Designing a minibinder against a RelE/ParE family toxin from Fangia hongkongensis

The starting design was a 92-residue minibinder that laid three helices against this type II toxin-antitoxin system toxin.

Target sequence: MIKTFKHKGLKQLWEHGVSRGVQQKHVEKLLSILTALDNISNEQEILTLFYRLRPHQLHGKRNSWALDVNGNWRLTFELIDGDVYIVDYRDYH

Starting binder: EEEEEEEEERRKRYEEAKEKDRNLFRFVLELLSPENPISEEDRQKYLEQLANLIASASSSEDGEASYAEFEAEIQKILEQVAREAKEEARSQ

Predicted starting complex, target first:
Amino acid sequence: MIKTFKHKGLKQLWEHGVSRGVQQKHVEKLLSILTALDNISNEQEILTLFYRLRPHQLHGKRNSWALDVNGNWRLTFELIDGDVYIVDYRDYH
Amino acid sequence: EEEEEEEEERRKRYEEAKEKDRNLFRFVLELLSPENPISEEDRQKYLEQLANLIASASSSEDGEASYAEFEAEIQKILEQVAREAKEEARSQ
């Protein structure tokens, strides 16, 4: 279950359906990813459900994951005891 | 005023759709658990369909239509998995 966000615009999108803080062209893909992310509970589900998004763990943080969403845009989060924390969405050049 | 009522109604519809989608997705995952009597080949096929749907959920001419398309595709997967599980149980 998704518990916390770092990205405030993404938080408003997920919690209230308010899309002003994200690019409109990303809204539908972000909602599909967040819906799946809210239902996962383990690393195997990350690898299985998001395999097309190149899931990988971030160096220096064992619980931290990244997904390649659109071009250089990545969604990152921490998976801790089946819950998802610190969800962020950033353009990585 | 009318704008605030429209925003509250939009928000209620979003919350209802979100809860429905969450429940549909969870139900599909439960039907795809190893404990259900579908073949491992079929289970992998449906998991790949879900993964493809998640990765390709984007770009319709109407954003609301695109989200409805995501929900409709999950519903189709649910119906297929449920039908196959029922047929497998009956043939045993």

Binder helix 1 ran from target residues L13 to G17 across to D38, N39 and L49. Helix 2 covered the target's I33, A36 and T48 to R52, while helix 3 met its E28, L31, S32 and T35. All structures and binding outcomes here were computed, not measured. Substitutions always refer to the binder, and each design was built on and compared with the current lead, initially the starting design.

The first design combined K18V, L29K and Y67F. Binder K18 had rested on target W14 and hydrogen-bonded to its backbone, while L29 and Y67 had packed against target L49 and L31 respectively. Predicted binding worsened. Binder K29 reached target N39 and E45, and F67 kept its packing, but the L49 contact and the W14 bond were gone. The new polar contacts apparently did not repay those losses.

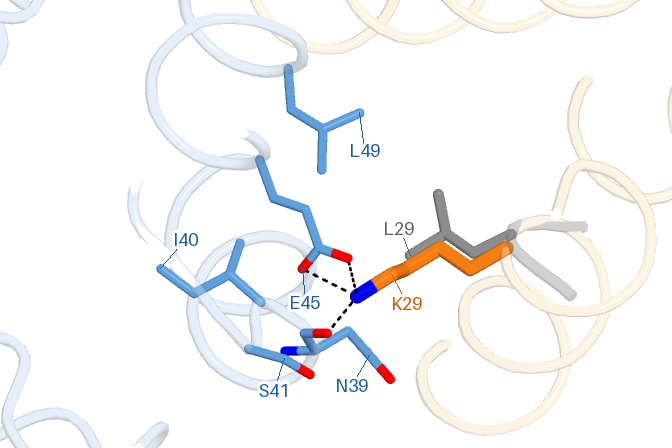
L29K beside target N39, E45 and L49, with the old side chain gray, the new one orange and target residues blue. The close-ups each come from a single predicted structure, whose polar contacts are dashed; the discussion ignores those that don't recur across predictions.

Next came Y14K, R26Y and L50M. Binder Y14 had bonded to the backbone of target L13 and W14 and lain against W14, H16, G17 and L31; R26 had grazed target N39, and L50 had covered target L49. In this variant, predicted recognition was far poorer than in the current lead. No reliable pose emerged. Losing the tyrosine's broad ring was a plausible cause, though not an isolated one.

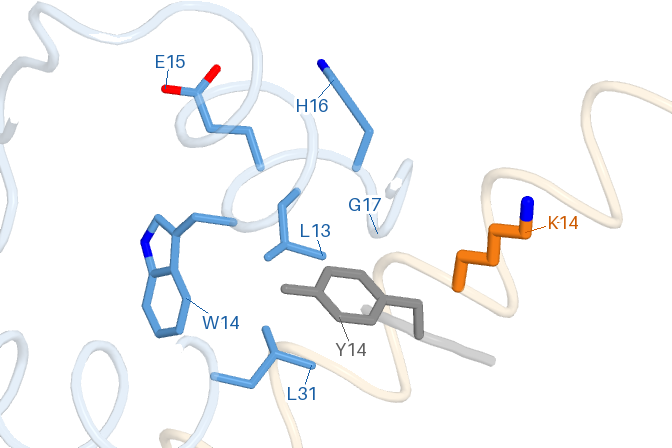
Y14K laid onto the earlier pose, near target L13 to G17 and L31.

K18R, F25Q and S66A replaced the lysine on target W14, a ring against target T35, A36, N39 and L49, and a serine bonded to target E28. Under these substitutions, the modelled interface became weaker. Binder R18 only brushed W14, Q25 bonded to the backbone of target A36 but left N39 and L49, and A66 made no lasting contact. Helix 3 also lost packing, suggesting that several regions had loosened.

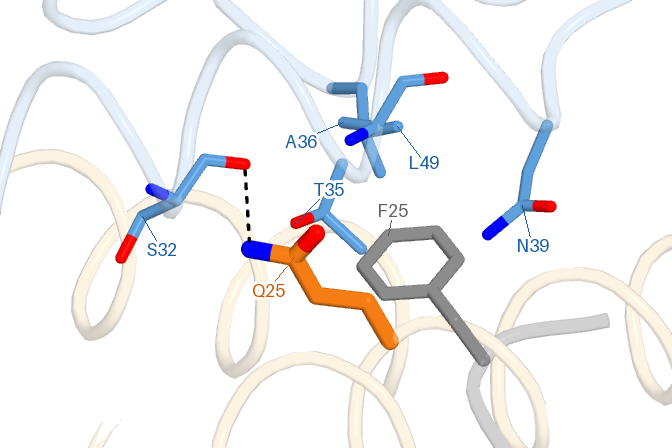
F25Q with target T35, A36, N39 and L49.

Another design carried A51Y, I54M and D62G. Binder A51 had sat against target L49 and Y51, I54 against target I33, A36 and F50, and D62 had no steady partner. Together they pushed predicted binding sharply downward. No trustworthy pose remained to inspect, but a tyrosine may have crowded the space an alanine had filled.

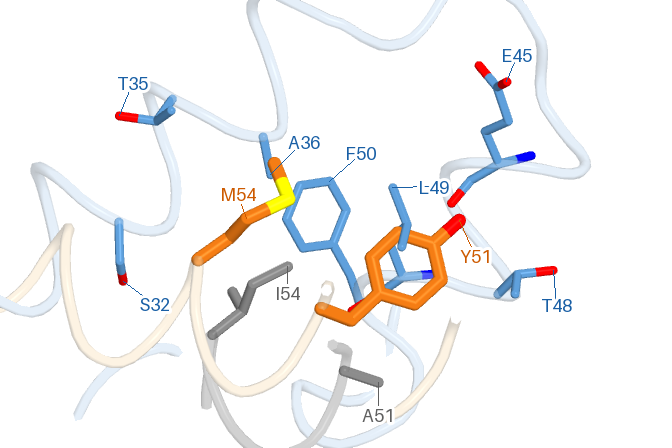
I54M and A51Y laid onto the earlier pose, near target A36, L49 and F50.

Y14R, E15Y and L29M altered the tyrosine by target W14, a glutamate skimming target E15 and H16, and the leucine on target L49. Computed binding worsened greatly. Binder Y15 found target E15, H16 and G17, and M29 kept L49, but R14 held nothing steadily. A flexible cation seemed a poor replacement for the ring, as lysine had.

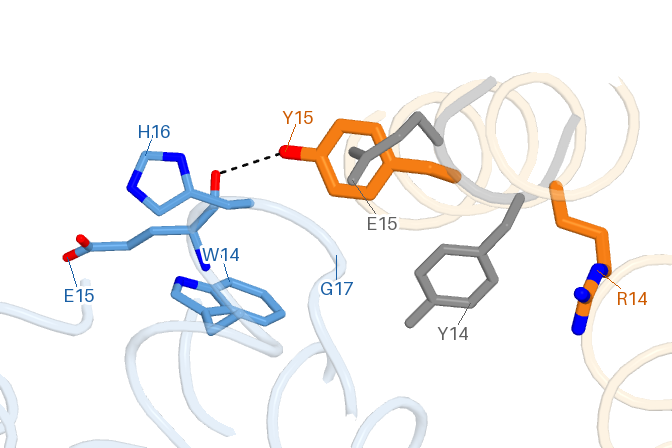
Y14R and E15Y near target W14 to G17, with the old binder laid onto the new pose.

E15V, R22K and Y67E followed. Binder E15 had made only glancing contact, R22 had formed a salt bridge with target D38 and a backbone bond to target N39, and Y67 had leaned on target L31. Predicted recognition improved, and this became the current lead. Binder K22 preserved both polar links and added packing on target W14 and D38, while V15 and E67 hardly met the target. The lysine's fit may have helped, as might removing an acid near target E15.

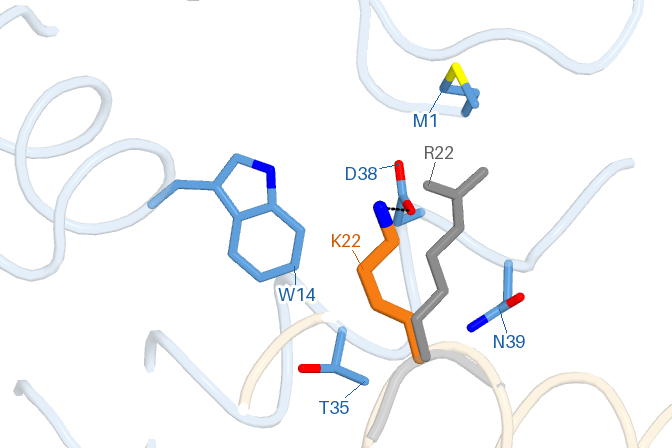
R22K among target W14, T35, D38 and N39.

F25I, S58I and G63H changed the ring over target T35 and L49, a serine grazing target E28 and K29, and a glycine near E28. The modelled interface became much weaker. Binder I58 and H63 gained packing, but I25 retained only target A36 and N39. The pose shifted, and binder R10 and Y14 lost backbone bonds to the target. A shorter residue at 25 or new bulk around the loop may have displaced the binder.

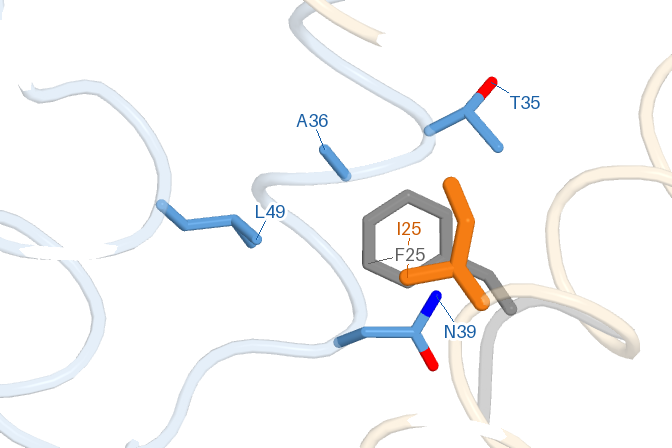
F25I with target T35, A36, N39 and L49.

D21N and E48D replaced an aspartate just touching target T35 and a glutamate resting on target Y51. The pair pushed predicted binding upward and became the current lead. Binder D48 hydrogen-bonded to Y51, N21 stayed peripheral, and binder N52 and F70 gained packing on target R52 and T35 respectively. The shorter acid may have suited the tyrosine, or removing a charge at 21 may have helped.

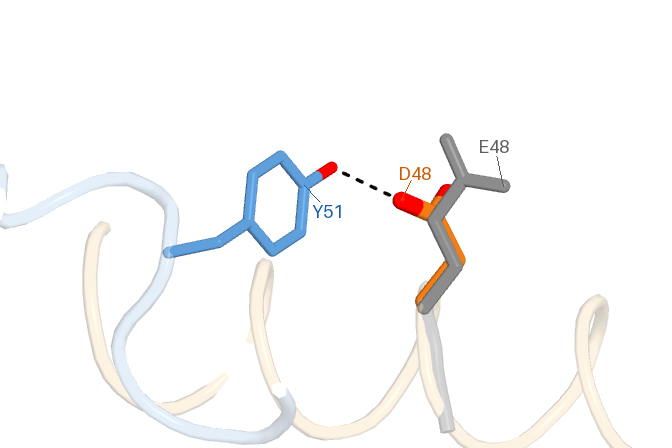
E48D beside target Y51.

The next design used F25L, R26L and L50Q, where binder F25 and L50 had shared target L49 and R26 had brushed target N39. Predicted binding worsened considerably. Binder L26 packed on N39 and Q50 still met L49, but L25 lost target T35, and binder R10 lost its bonds to target H16 and G17. A smaller residue at 25 and a polar one at 50 probably covered this largely nonpolar patch less well.

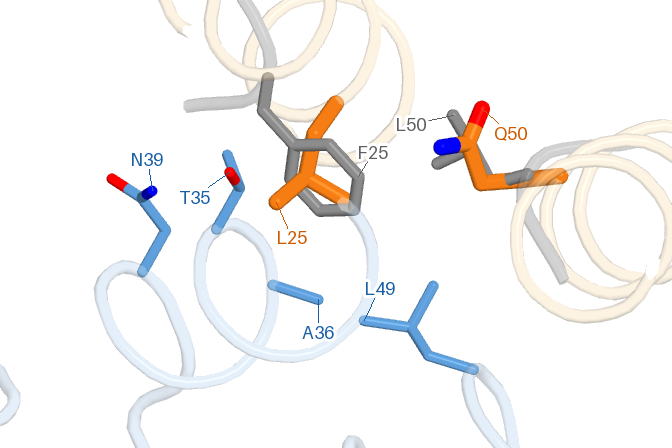
F25L and L50Q near target T35, A36, N39 and L49.

A55D, A57M and A65L replaced alanines. Binder A55 had touched target R52 and bonded through its backbone to target K29, A57 had skimmed target E28, K29 and S32, and A65 had no steady contact. Predicted recognition about equalled that of the current lead, which was kept. Binder D55 formed a salt bridge with K29 and M57 packed more closely, but binder I54 left target L49 and S66 left E28. Gains and losses may have cancelled.

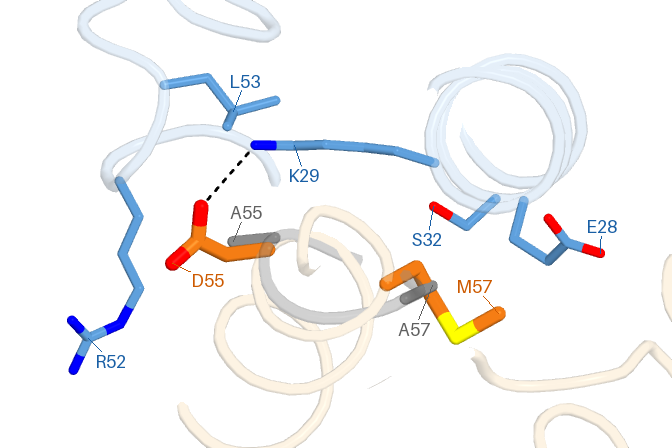
A55D and A57M near target E28, K29, S32, R52 and L53.

A55D returned alongside N52E and A57P, replacing those same alanines at 55 and 57 and an asparagine bonded to target R52. Under this combination, the modelled interface became stronger, making it the current lead. Binder D55 bridged to both target K29 and R52, E52 lay against R52, and P57 had no lasting contact. Acids plausibly suited this basic patch, although the previous design showed that A55D did not guarantee a gain.

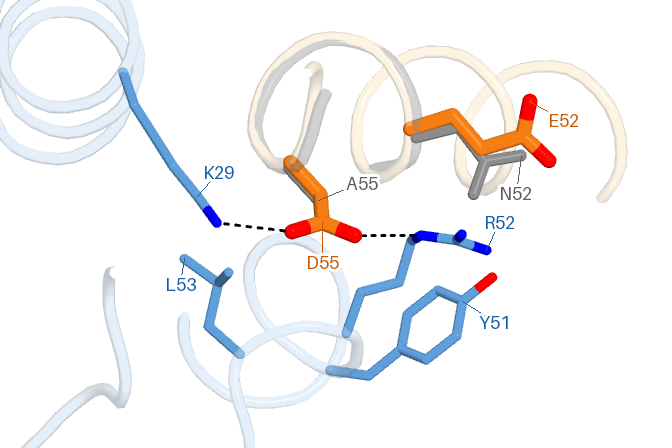
A55D and N52E with target K29, Y51, R52 and L53.

Y14F, F25L and F70M changed the aromatics on target W14, on target T35 and L49, and on target S32 and T35, respectively. They pushed predicted binding downward. Binder M70 kept its partners, but L25 lost L49, and F14 lost both its packing on W14 and the backbone bonds. The missing hydroxyl and the reduced reach at 25 were both likely contributors.

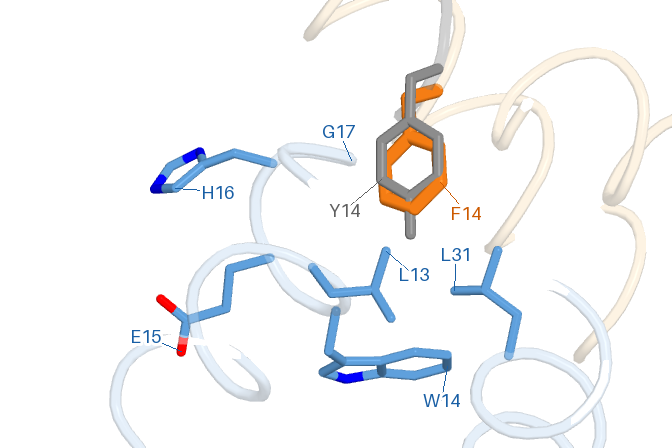
Y14F beside target L13 to G17 and L31.

N36S and S59E altered binder loops, where N36 had no steady partner and S59 had grazed target E28. Predicted binding was left about the same, and neither was retained. Binder E59 bonded through its backbone to E28, while binder D55 lost its bridge to target R52. These peripheral positions appeared to tolerate the changes.

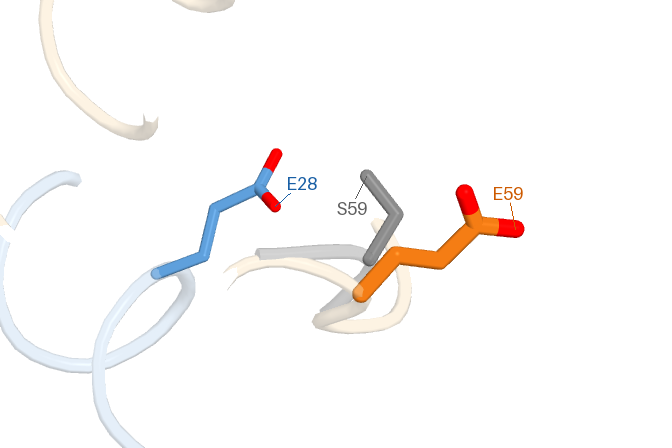
S59E beside target E28.

L50Y and E61D replaced the leucine on target L49 and a glutamate resting on target Q24. Predicted recognition was far poorer, with no dependable pose. Tyrosine may have been too bulky beside L49, although the shortened loop residue could not be excluded.

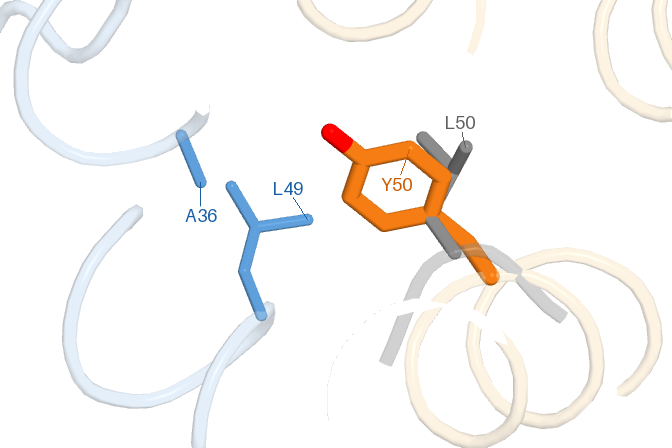
L50Y laid onto the earlier pose, near target A36 and L49.

K18F, K22Y and D55Y put aromatics in place of the lysines engaging target W14 and D38 and the aspartate between target K29 and R52. The modelled interface became much weaker, and no convincing pose was found. The rings could not form the former salt bridges, which probably mattered, and their bulk may have added crowding.

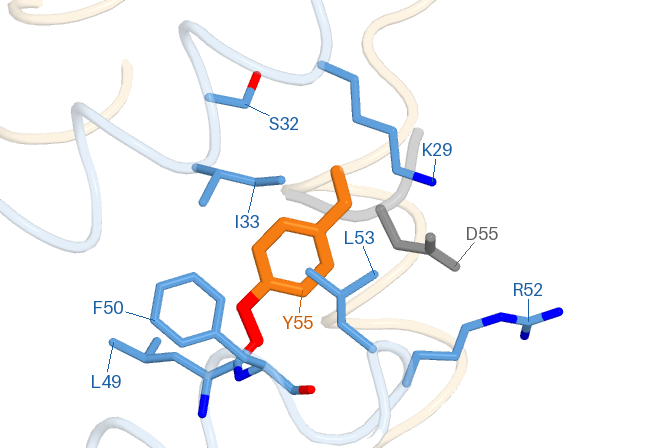
D55Y laid onto the earlier pose, near target K29, R52 and L53.

R26Q and E67A changed residues that had only brushed target N39 and target L31 and T35, respectively. They moved predicted binding essentially nowhere and were not kept. Binder Q26 still grazed N39 and A67 had no steady contact, suggesting that neither original charge was essential.

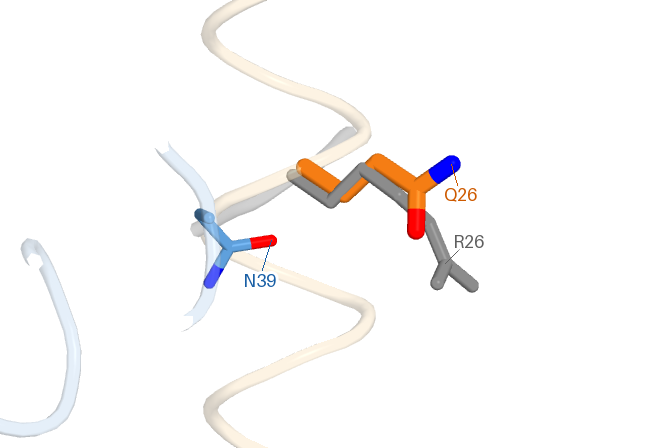
R26Q beside target N39.

I54E, E61R and D62F replaced the isoleucine against target I33, A36, L49 and F50, the glutamate on target Q24, and an aspartate without a steady partner. Predicted binding worsened greatly, leaving no credible pose. Placing a charge in that hydrophobic pocket was the likeliest cause, though the loop changes may have contributed.

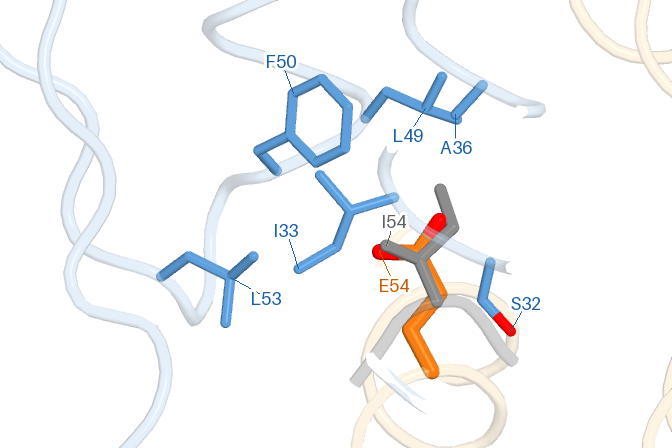
I54E laid onto the earlier pose, near target I33, A36, L49 and F50.

The best design overall carried E15V, D21N, R22K, E48D, N52E, A55D, A57P and Y67E. It was predicted to bind far better than the start, with a confidently modelled interface.

Final binder: EEEEEEEEERRKRYVEAKEKNKNLFRFVLELLSPENPISEEDRQKYLDQLAELIDSPSSSEDGEASEAEFEAEIQKILEQVAREAKEEARSQ

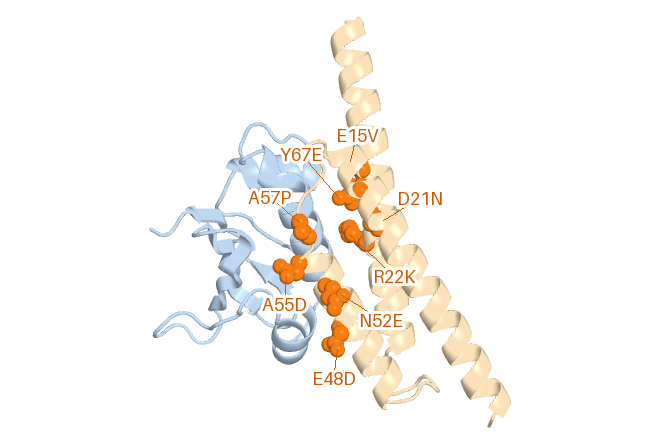
The final complex, with the target pale blue, the binder pale orange and side chains differing from the start as orange spheres.

The predictions favored a hydrophobic center flanked by matched polar contacts, although grouped substitutions left each position's share uncertain. In the center, binder F25 spanned target T35, A36, N39 and L49, I54 filled the pocket by target I33 and F50, L29 and L50 covered target L49, and A51 stayed small. At one end, tyrosine at binder 14 supplied a ring and hydrogen bonding around target W14, supported by lysine at 18, while lysine at 22 paired with target D38. At the other, the favored designs placed acids at binder 52 and 55 toward target R52 and K29.

The predictions argued against replacing binder Y14 or F25, putting polar or aromatic side chains at 50, enlarging 51, burying a charge at 54, or trading the salt bridges for rings. Binder positions 26, 36, 59 and 67 offered more freedom, and added contacts around the edge did not rescue designs that had lost their central ones.